# A nanobody against MntR, change by change

Target, the HTH-type transcriptional regulator MntR from Bacillus anthracis: MPTPSMEDYIEQIYLLIDEKGYARVSDIAEALSVHPSSVTKMVQKLDKDEYLIYEKYRGLVLTSKGKKIGERLVYRHELLEQFMRIIGVDESKIYNDVEGIEHHLSWEAIDRIGDLVQYFEQDEVRVETLRGVQKANEEKSN

Starting binder, a 125-residue nanobody (VHH): QVQLQESGGGLVQPGSSLRLSCAASGFTLDEYIMHWVRQAPGKGPEWVSIILPKSGETNYATSVKGRFSISRDNPSKTLYLQMNSLRPEDSAVYYCARDERPDDFSPGKTPKLYRGQGTQVTVSS

Predicted complex (target, then binder):
């Protein structure tokens, strides 16, 4: 099972590969704002664990194993961002808040959040009702 | 001198198959990431498939996965794209391309694709 750091790499590699078919160490280093030597060490570990195929100095692609996990991780990230929007978190904070929690939720919790997002998306009145509760609470705190 | 020449395009009906060929000269085919890209009229270029140099591992755009297959024959310096179950949205000029991106670890240098002249694929009833 991938660690949180490995998940961040696989997720970013998936996005790069989805965009242009393959990734190189320099692409990943730029995307994650890390030194290329750190990227090389992680990519070699992911290659050994069969999440990707790395051709040293040439490039890399994800295996079927890596693609499946990458797809789930991108879905998780996008779902949690939508959840944060629904509950009213300011757009400027959503990315960092999701990055802070996403690796620490069970897949069961992600599934239940997915159900909750679907519930709110089925009827705009449901979000409006939530906003009303939030507004009332803010007025109490004043 | 590096040259890439695509062939095998044509006008076909939906559901048909075509096999595109790319004759490469002036370089060793399995030392570069090789690409198929396509461009429909009035649209930007779209990557279709890649093949890694040494391992021969492949990847495909979601729109063609399961229908298209990239392969190469290194002795004859030929890259192929087998296209099955063709759809009208597959109509485009198809280019094979050599990845010119430098093999370095420093960000900020954007490599270019060296592409051939292309071969037209038109899928129409």

Numbering runs sequentially along each chain, not by an antibody scheme. All structures and binding effects are model predictions, and experiments could show something different.

The site centers on two stretches of the target, I17 to D27 and I53 to V61, with K67 nearby. At the start, the binder's CDR1 meets target Y22 and R58, and framework W47 lies against target E19 to G21. CDR2 sits along the target strands bearing E55 and V61, while CDR3 reaches target R24, V25 and Y57. Each trial is compared with the parent, the best design so far.

## CDR2 and CDR3 around target E55 and R24

Trial 1 is E57→A + R101→N. Against the parent, this variant wins on predicted affinity. Binder A57 rests on target I53, as the glutamate does in the parent. Binder R101 forms a salt bridge with target D27 but sits near the positive target residues K20 and R24, whereas N101 only grazes R24. Relief of charge repulsion may outweigh the lost bridge, though neither change is tested alone. The variant becomes the parent.

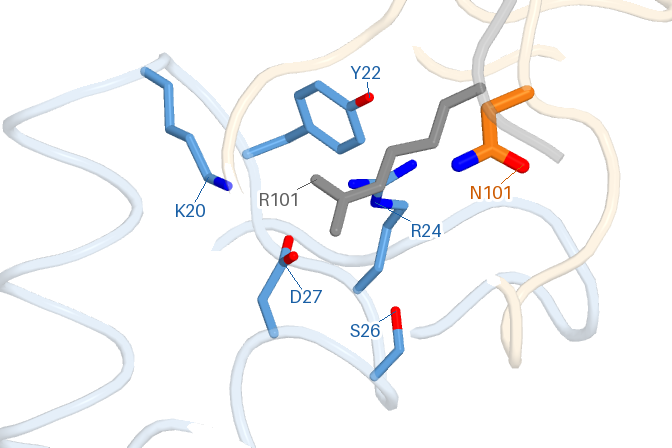
R101→N beside target K20, Y22, R24, S26 and D27, with the old side chain gray, the new one orange and target residues blue. The close-ups each come from a single predicted structure, whose polar contacts are dashed; only those that persist from model to model count as bonds in the text.

Trial 2, the binder with L52→N + T58→Y, is a far weaker predicted hit than the parent. Binder L52 lies against target E55 and V61 in the parent, and T58 just reaches V61. The variant cannot be placed reliably on the target. Loss of a hydrophobic contact or crowding by tyrosine could be responsible. Both changes are dropped.

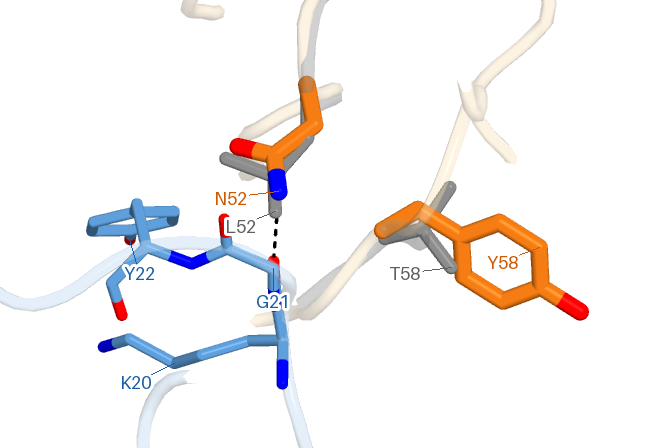
L52→N + T58→Y, with the old binder laid onto the new pose and target K20, G21 and Y22 drawn.

Trial 3 is S55→K, and the model output is essentially unaltered binding. Lysine keeps the backbone hydrogen bond to target E55 and replaces serine's side-chain bond with packing. No salt bridge appears despite the opposite charges. The parent keeps S55.

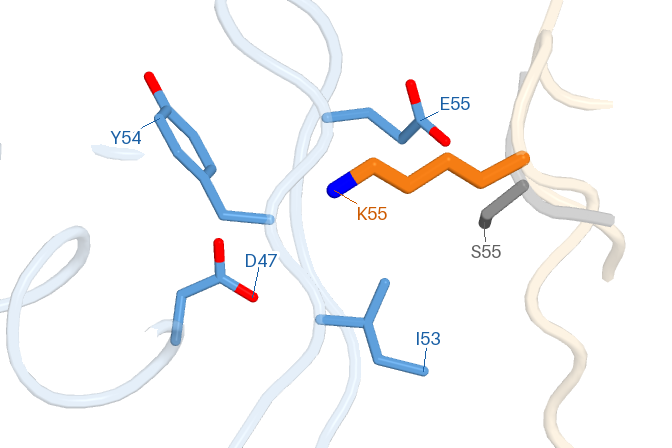
S55→K with target D47, I53, Y54 and E55.

In trial 4, the computed effect of N101→D on binding is neutral. Aspartate makes fuller contact with target R24, and binder K109 and P111 also gain contacts there. A negative charge looks suited to this basic patch, but it forms no salt bridge and is not kept.

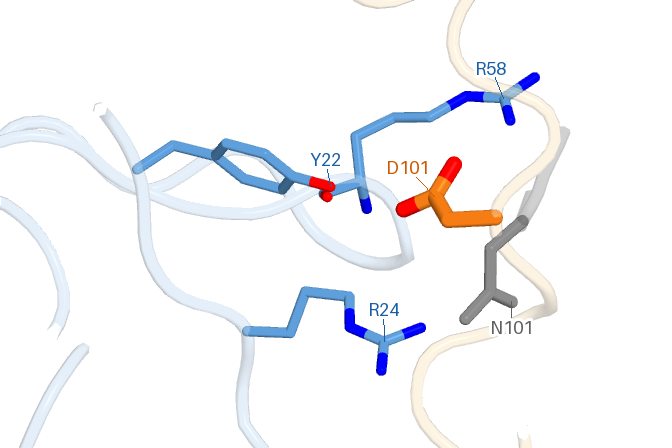
N101→D with target Y22, R24 and R58.

Trial 5 makes D103→L, and predicted affinity stays flat. A glancing contact with target Y57 gives way to a backbone hydrogen bond to target R24. Elsewhere, binder W47 gains packing on target D18, while binder E31 and I33 lose target R58. These shifts may offset one another. The parent stays.

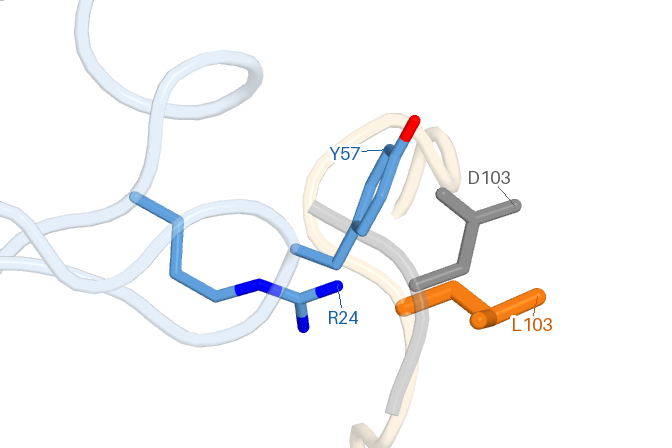
D103→L with target R24 and Y57.

Trial 6 is A57→F, which per the model probably impairs recognition of the target. The ring lies on target V61 instead of I53, and binder I50 loses its own contact with V61. Binder P53 also leaves target E55. A bulky ring here may displace existing packing, and A57 is retained.

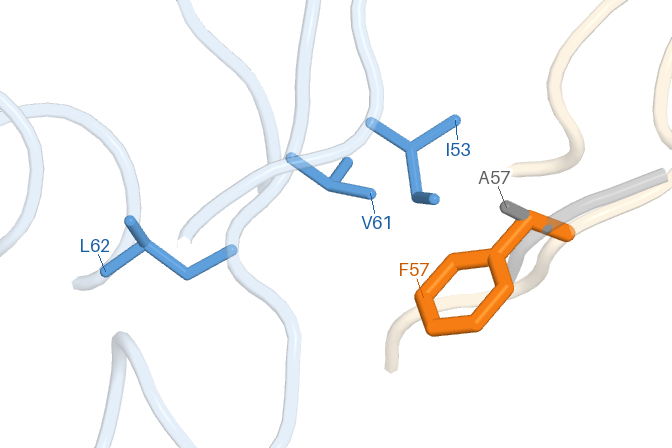
A57→F with target I53, V61 and L62.

## The CDR3 loop and the contacts around target Y22

Trial 7, F105→L, ties with the parent on predicted affinity. Phenylalanine only brushes target S26 and Y57 in this parent, while leucine settles against target V25 and Y57. Neighboring binder D104 gains a backbone bond with target Y57 but loses its bond to target Y54. Either hydrophobic side chain seems adequate, and F105 stays.

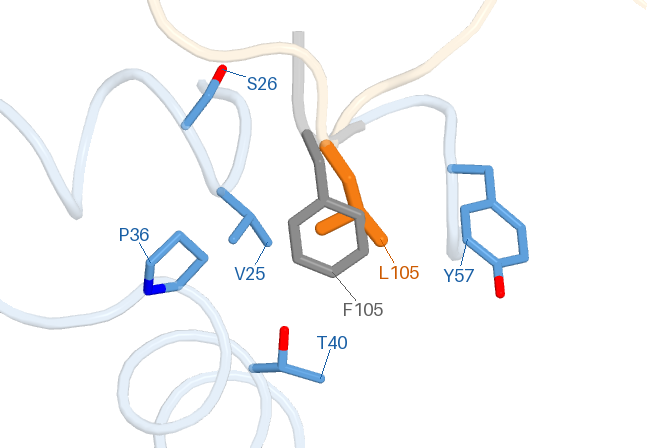
F105→L with target V25, S26, P36, T40 and Y57.

Trial 8, the binder with K109→S, is modelled as a hit comparable to the parent. The position's backbone hydrogen bond moves from target K20 to target R24. Both contacts use the main chain, which may explain why lysine's side chain is dispensable. The change is not carried forward.

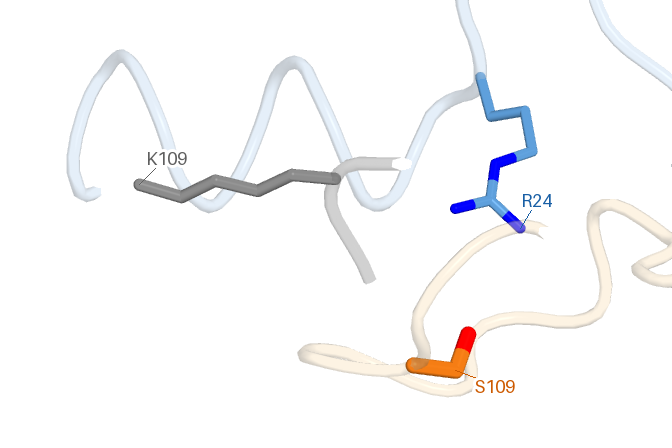
K109→S near target R24, with the old binder laid onto the new pose.

Trial 9 is H35→W + D99→F, and the model output is impaired binding. Both new rings touch target Y22, and F99 also meets target R24. However, the hydrogen bond from binder D99 to Y22 disappears, as do binder I33's packing on Y22 and binder W47's bond to the target E19 backbone. Lost polar pairing or added bulk could explain the result. Neither change is kept.

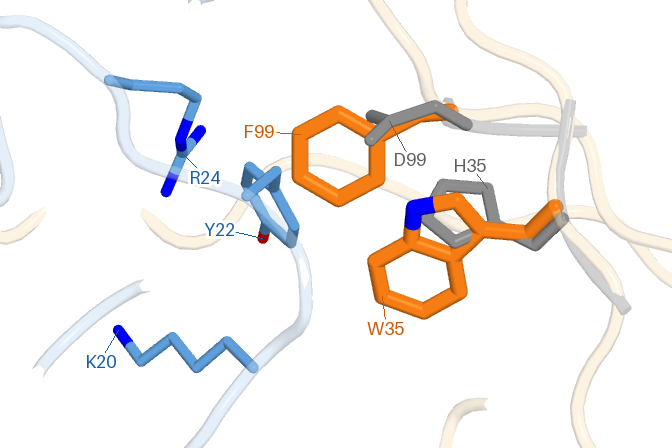
H35→W + D99→F with target K20, Y22 and R24.

In trial 10, the predicted effect of K109→E is neutral. As with serine, the backbone bond shifts from target K20 to R24. Binder D103 gains a salt bridge with target R58, while binder E31 and I33 lose their hold on it. Charge at position 109 appears to matter little, and the parent stands.

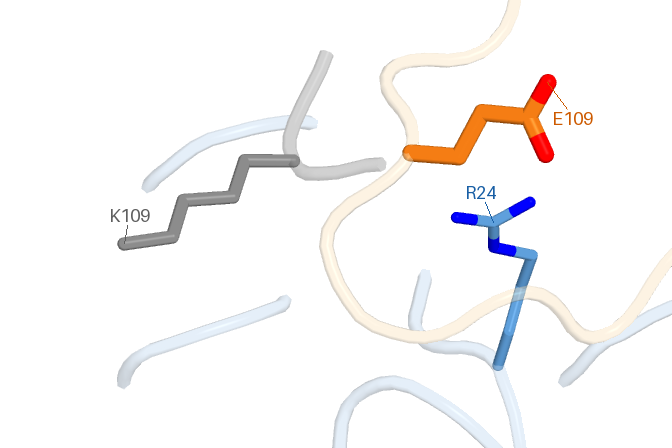
K109→E near target R24, with the old binder laid onto the new pose.

Trial 11 makes P107→Q, and computed affinity is flat. Proline only skims target S26, and glutamine finds no lasting partner. The position seems to contribute little directly, so a polar replacement is tolerated. P107 remains.

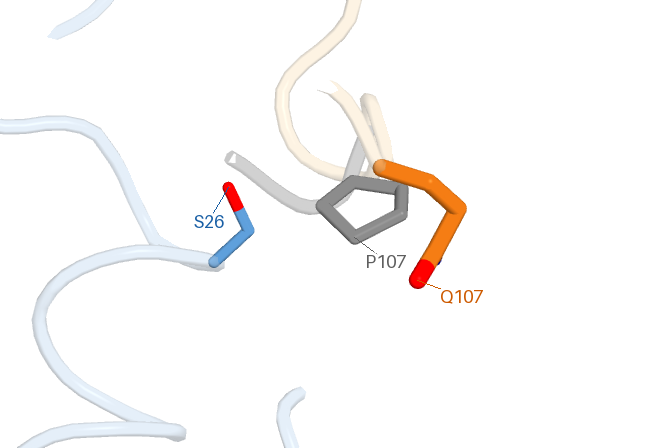
P107→Q with target S26.

Trial 12, the binder with N59→D + G108→W, is predicted to be a far weaker hit than the parent. Binder N59 hydrogen-bonds to the target G21 backbone and to target K67, while binder G108 lightly touches target K20 and D27. The variant has no dependable pose to inspect. Aspartate lacks the amide that can donate a bond to a backbone carbonyl, and tryptophan may not fit where glycine does. Either could be the cause, and both are dropped.

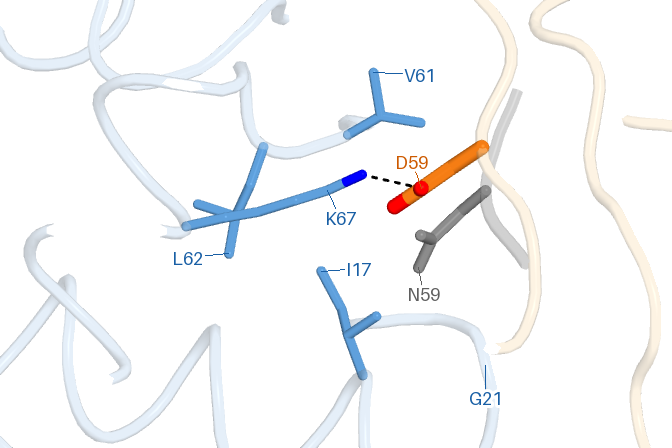
N59→D with target I17, G21, V61, L62 and K67.

Trial 13 is K109→P, which per the model probably enhances recognition of the target. The backbone bond to target K20 persists, and the contacts do not explain the gain. Proline restricts backbone motion and may hold CDR3 nearer its bound shape, which would fit the lack of benefit from serine or glutamate. P109 joins A57 and N101 in the parent.

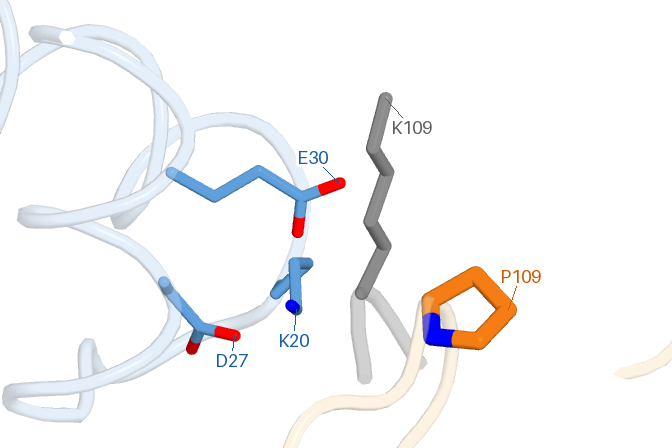
K109→P with target K20, D27 and E30.

## Target R24 to S26 and the E55 edge

Trial 14, N101→W, beats the parent on predicted affinity. Both side chains lie against target R24, so no new partner accounts for the difference. The broad indole may cover more of the arginine and allow a cation–π interaction, which neither asparagine nor aspartate offers. W101 is carried forward.

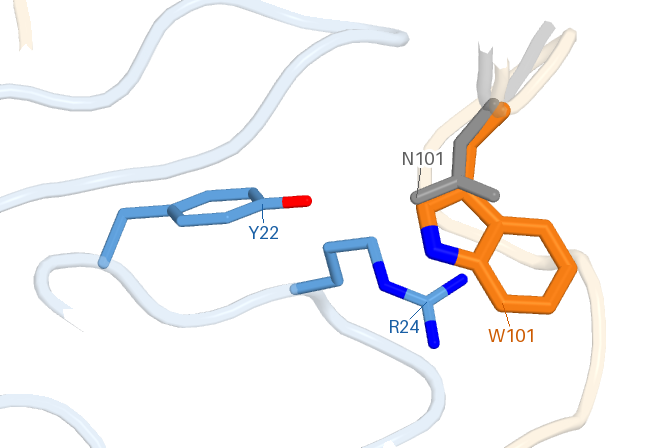
N101→W with target Y22 and R24.

Trial 15, the binder with S106→Q, is expected to be a hit on a par with the parent. Backbone hydrogen bonds to target R24 and S26 survive the change, suggesting that the main chain does the work here. The parent keeps S106.

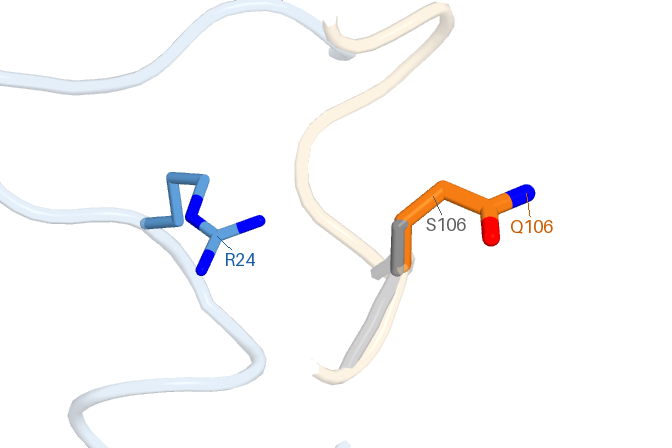
S106→Q with target R24.

Trial 16 is K54→G + W101→R, for which the model returns impaired binding. Arginine restores the salt bridge with target D27 and bonds to target R24 and S26, but again brings positive charge close to target K20 and R24. At binder position 54, glycine loses the backbone bond to target E55, and binder L52 loses that residue too. Repulsion, loss of the indole or a looser CDR2 may each contribute. The parent stays.

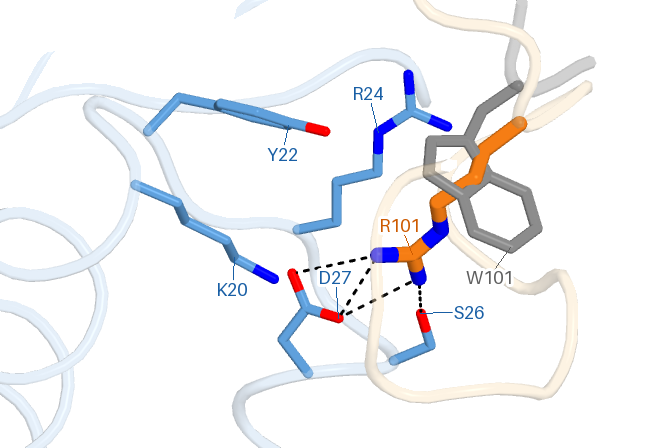
W101→R with target K20, Y22, R24, S26 and D27.

In trial 17, the computed effect of S55→H + W101→Q is detrimental. Glutamine still rests on target R24 and adds a hydrogen bond to it. Histidine hardly reaches target E55, giving up serine's backbone and side-chain bonds. The cost could come from the weakened CDR2 contact, the missing indole or both. Neither change is kept.

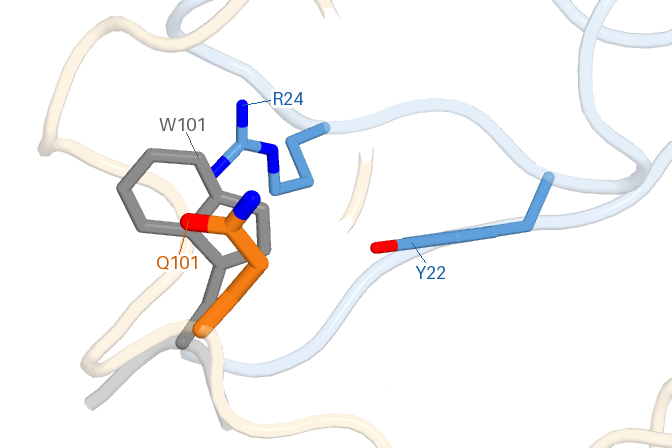
W101→Q with target Y22 and R24.

Trial 18 makes D104→V, and predicted affinity goes sharply down. In the parent, binder D104 pairs its backbone with those of target V25, S26 and Y57, while its side chain bonds to target Y54 and the Y57 backbone. Valine merely sits against target V25, S26 and P36, and binder W101 loses target R24. The aspartate probably anchors CDR3 through hydrogen bonds that a nonpolar side chain cannot supply. D104 stays.

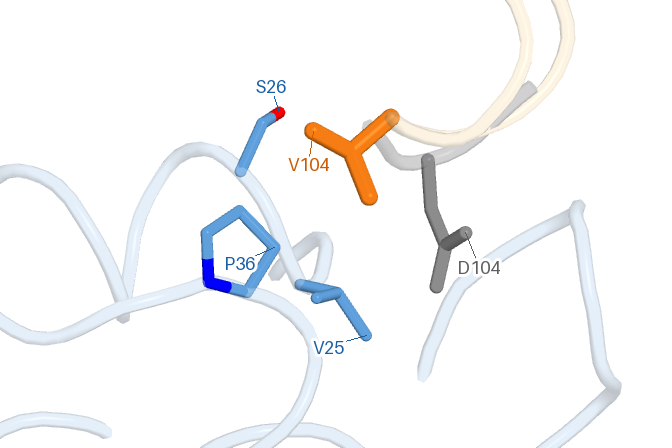
D104→V with target V25, S26 and P36, the old binder laid onto the new pose.

## The whole interface

The best design overall comes from trial 14 and carries E57→A + R101→W + K109→P relative to the start. Its predicted binding is far better than the starting binder's, with moderate confidence in the modelled interface.

Final sequence: QVQLQESGGGLVQPGSSLRLSCAASGFTLDEYIMHWVRQAPGKGPEWVSIILPKSGATNYATSVKGRFSISRDNPSKTLYLQMNSLRPEDSAVYYCARDEWPDDFSPGPTPKLYRGQGTQVTVSS

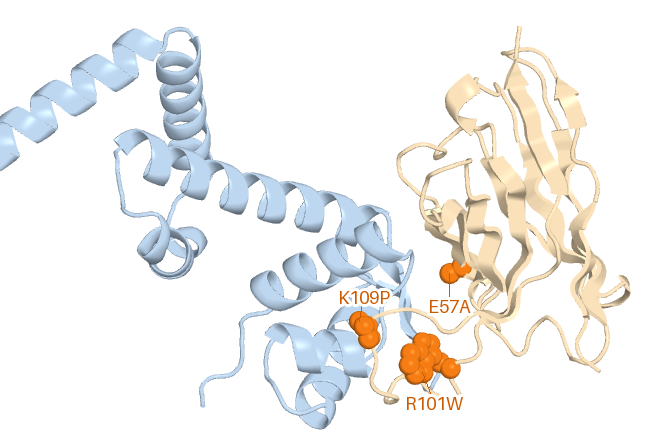
The final complex, with the target pale blue, the binder pale orange and side chains that differ from the start as orange spheres.

In CDR3, the predictions favor aspartate at binder position 104 for its hydrogen bonds to target Y54 and the nearby backbone, tryptophan at 101 against target R24, and proline at 109 beside target K20. Binder positions 103, 105, 106 and 107 tolerate the replacements tried, without gain.

In CDR2, they favor a small side chain at binder position 57 and intact backbone bonds from 54 and 55 to target E55, with serine or lysine acceptable at 55. They also favor keeping the binder's hydrophobic L52 on target V61, its N59 amide between target G21 and K67, and its H35 and D99 on target Y22. The evidence for those four residues and for the E55 bonds comes from paired changes.

The clearest things to avoid, on these predictions, are valine in place of binder D104 and a bulky ring at 57. Paired changes also caution against arginine at 101, beside the target's basic patch, and against large aromatics at binder positions 35, 58, 99 and 108.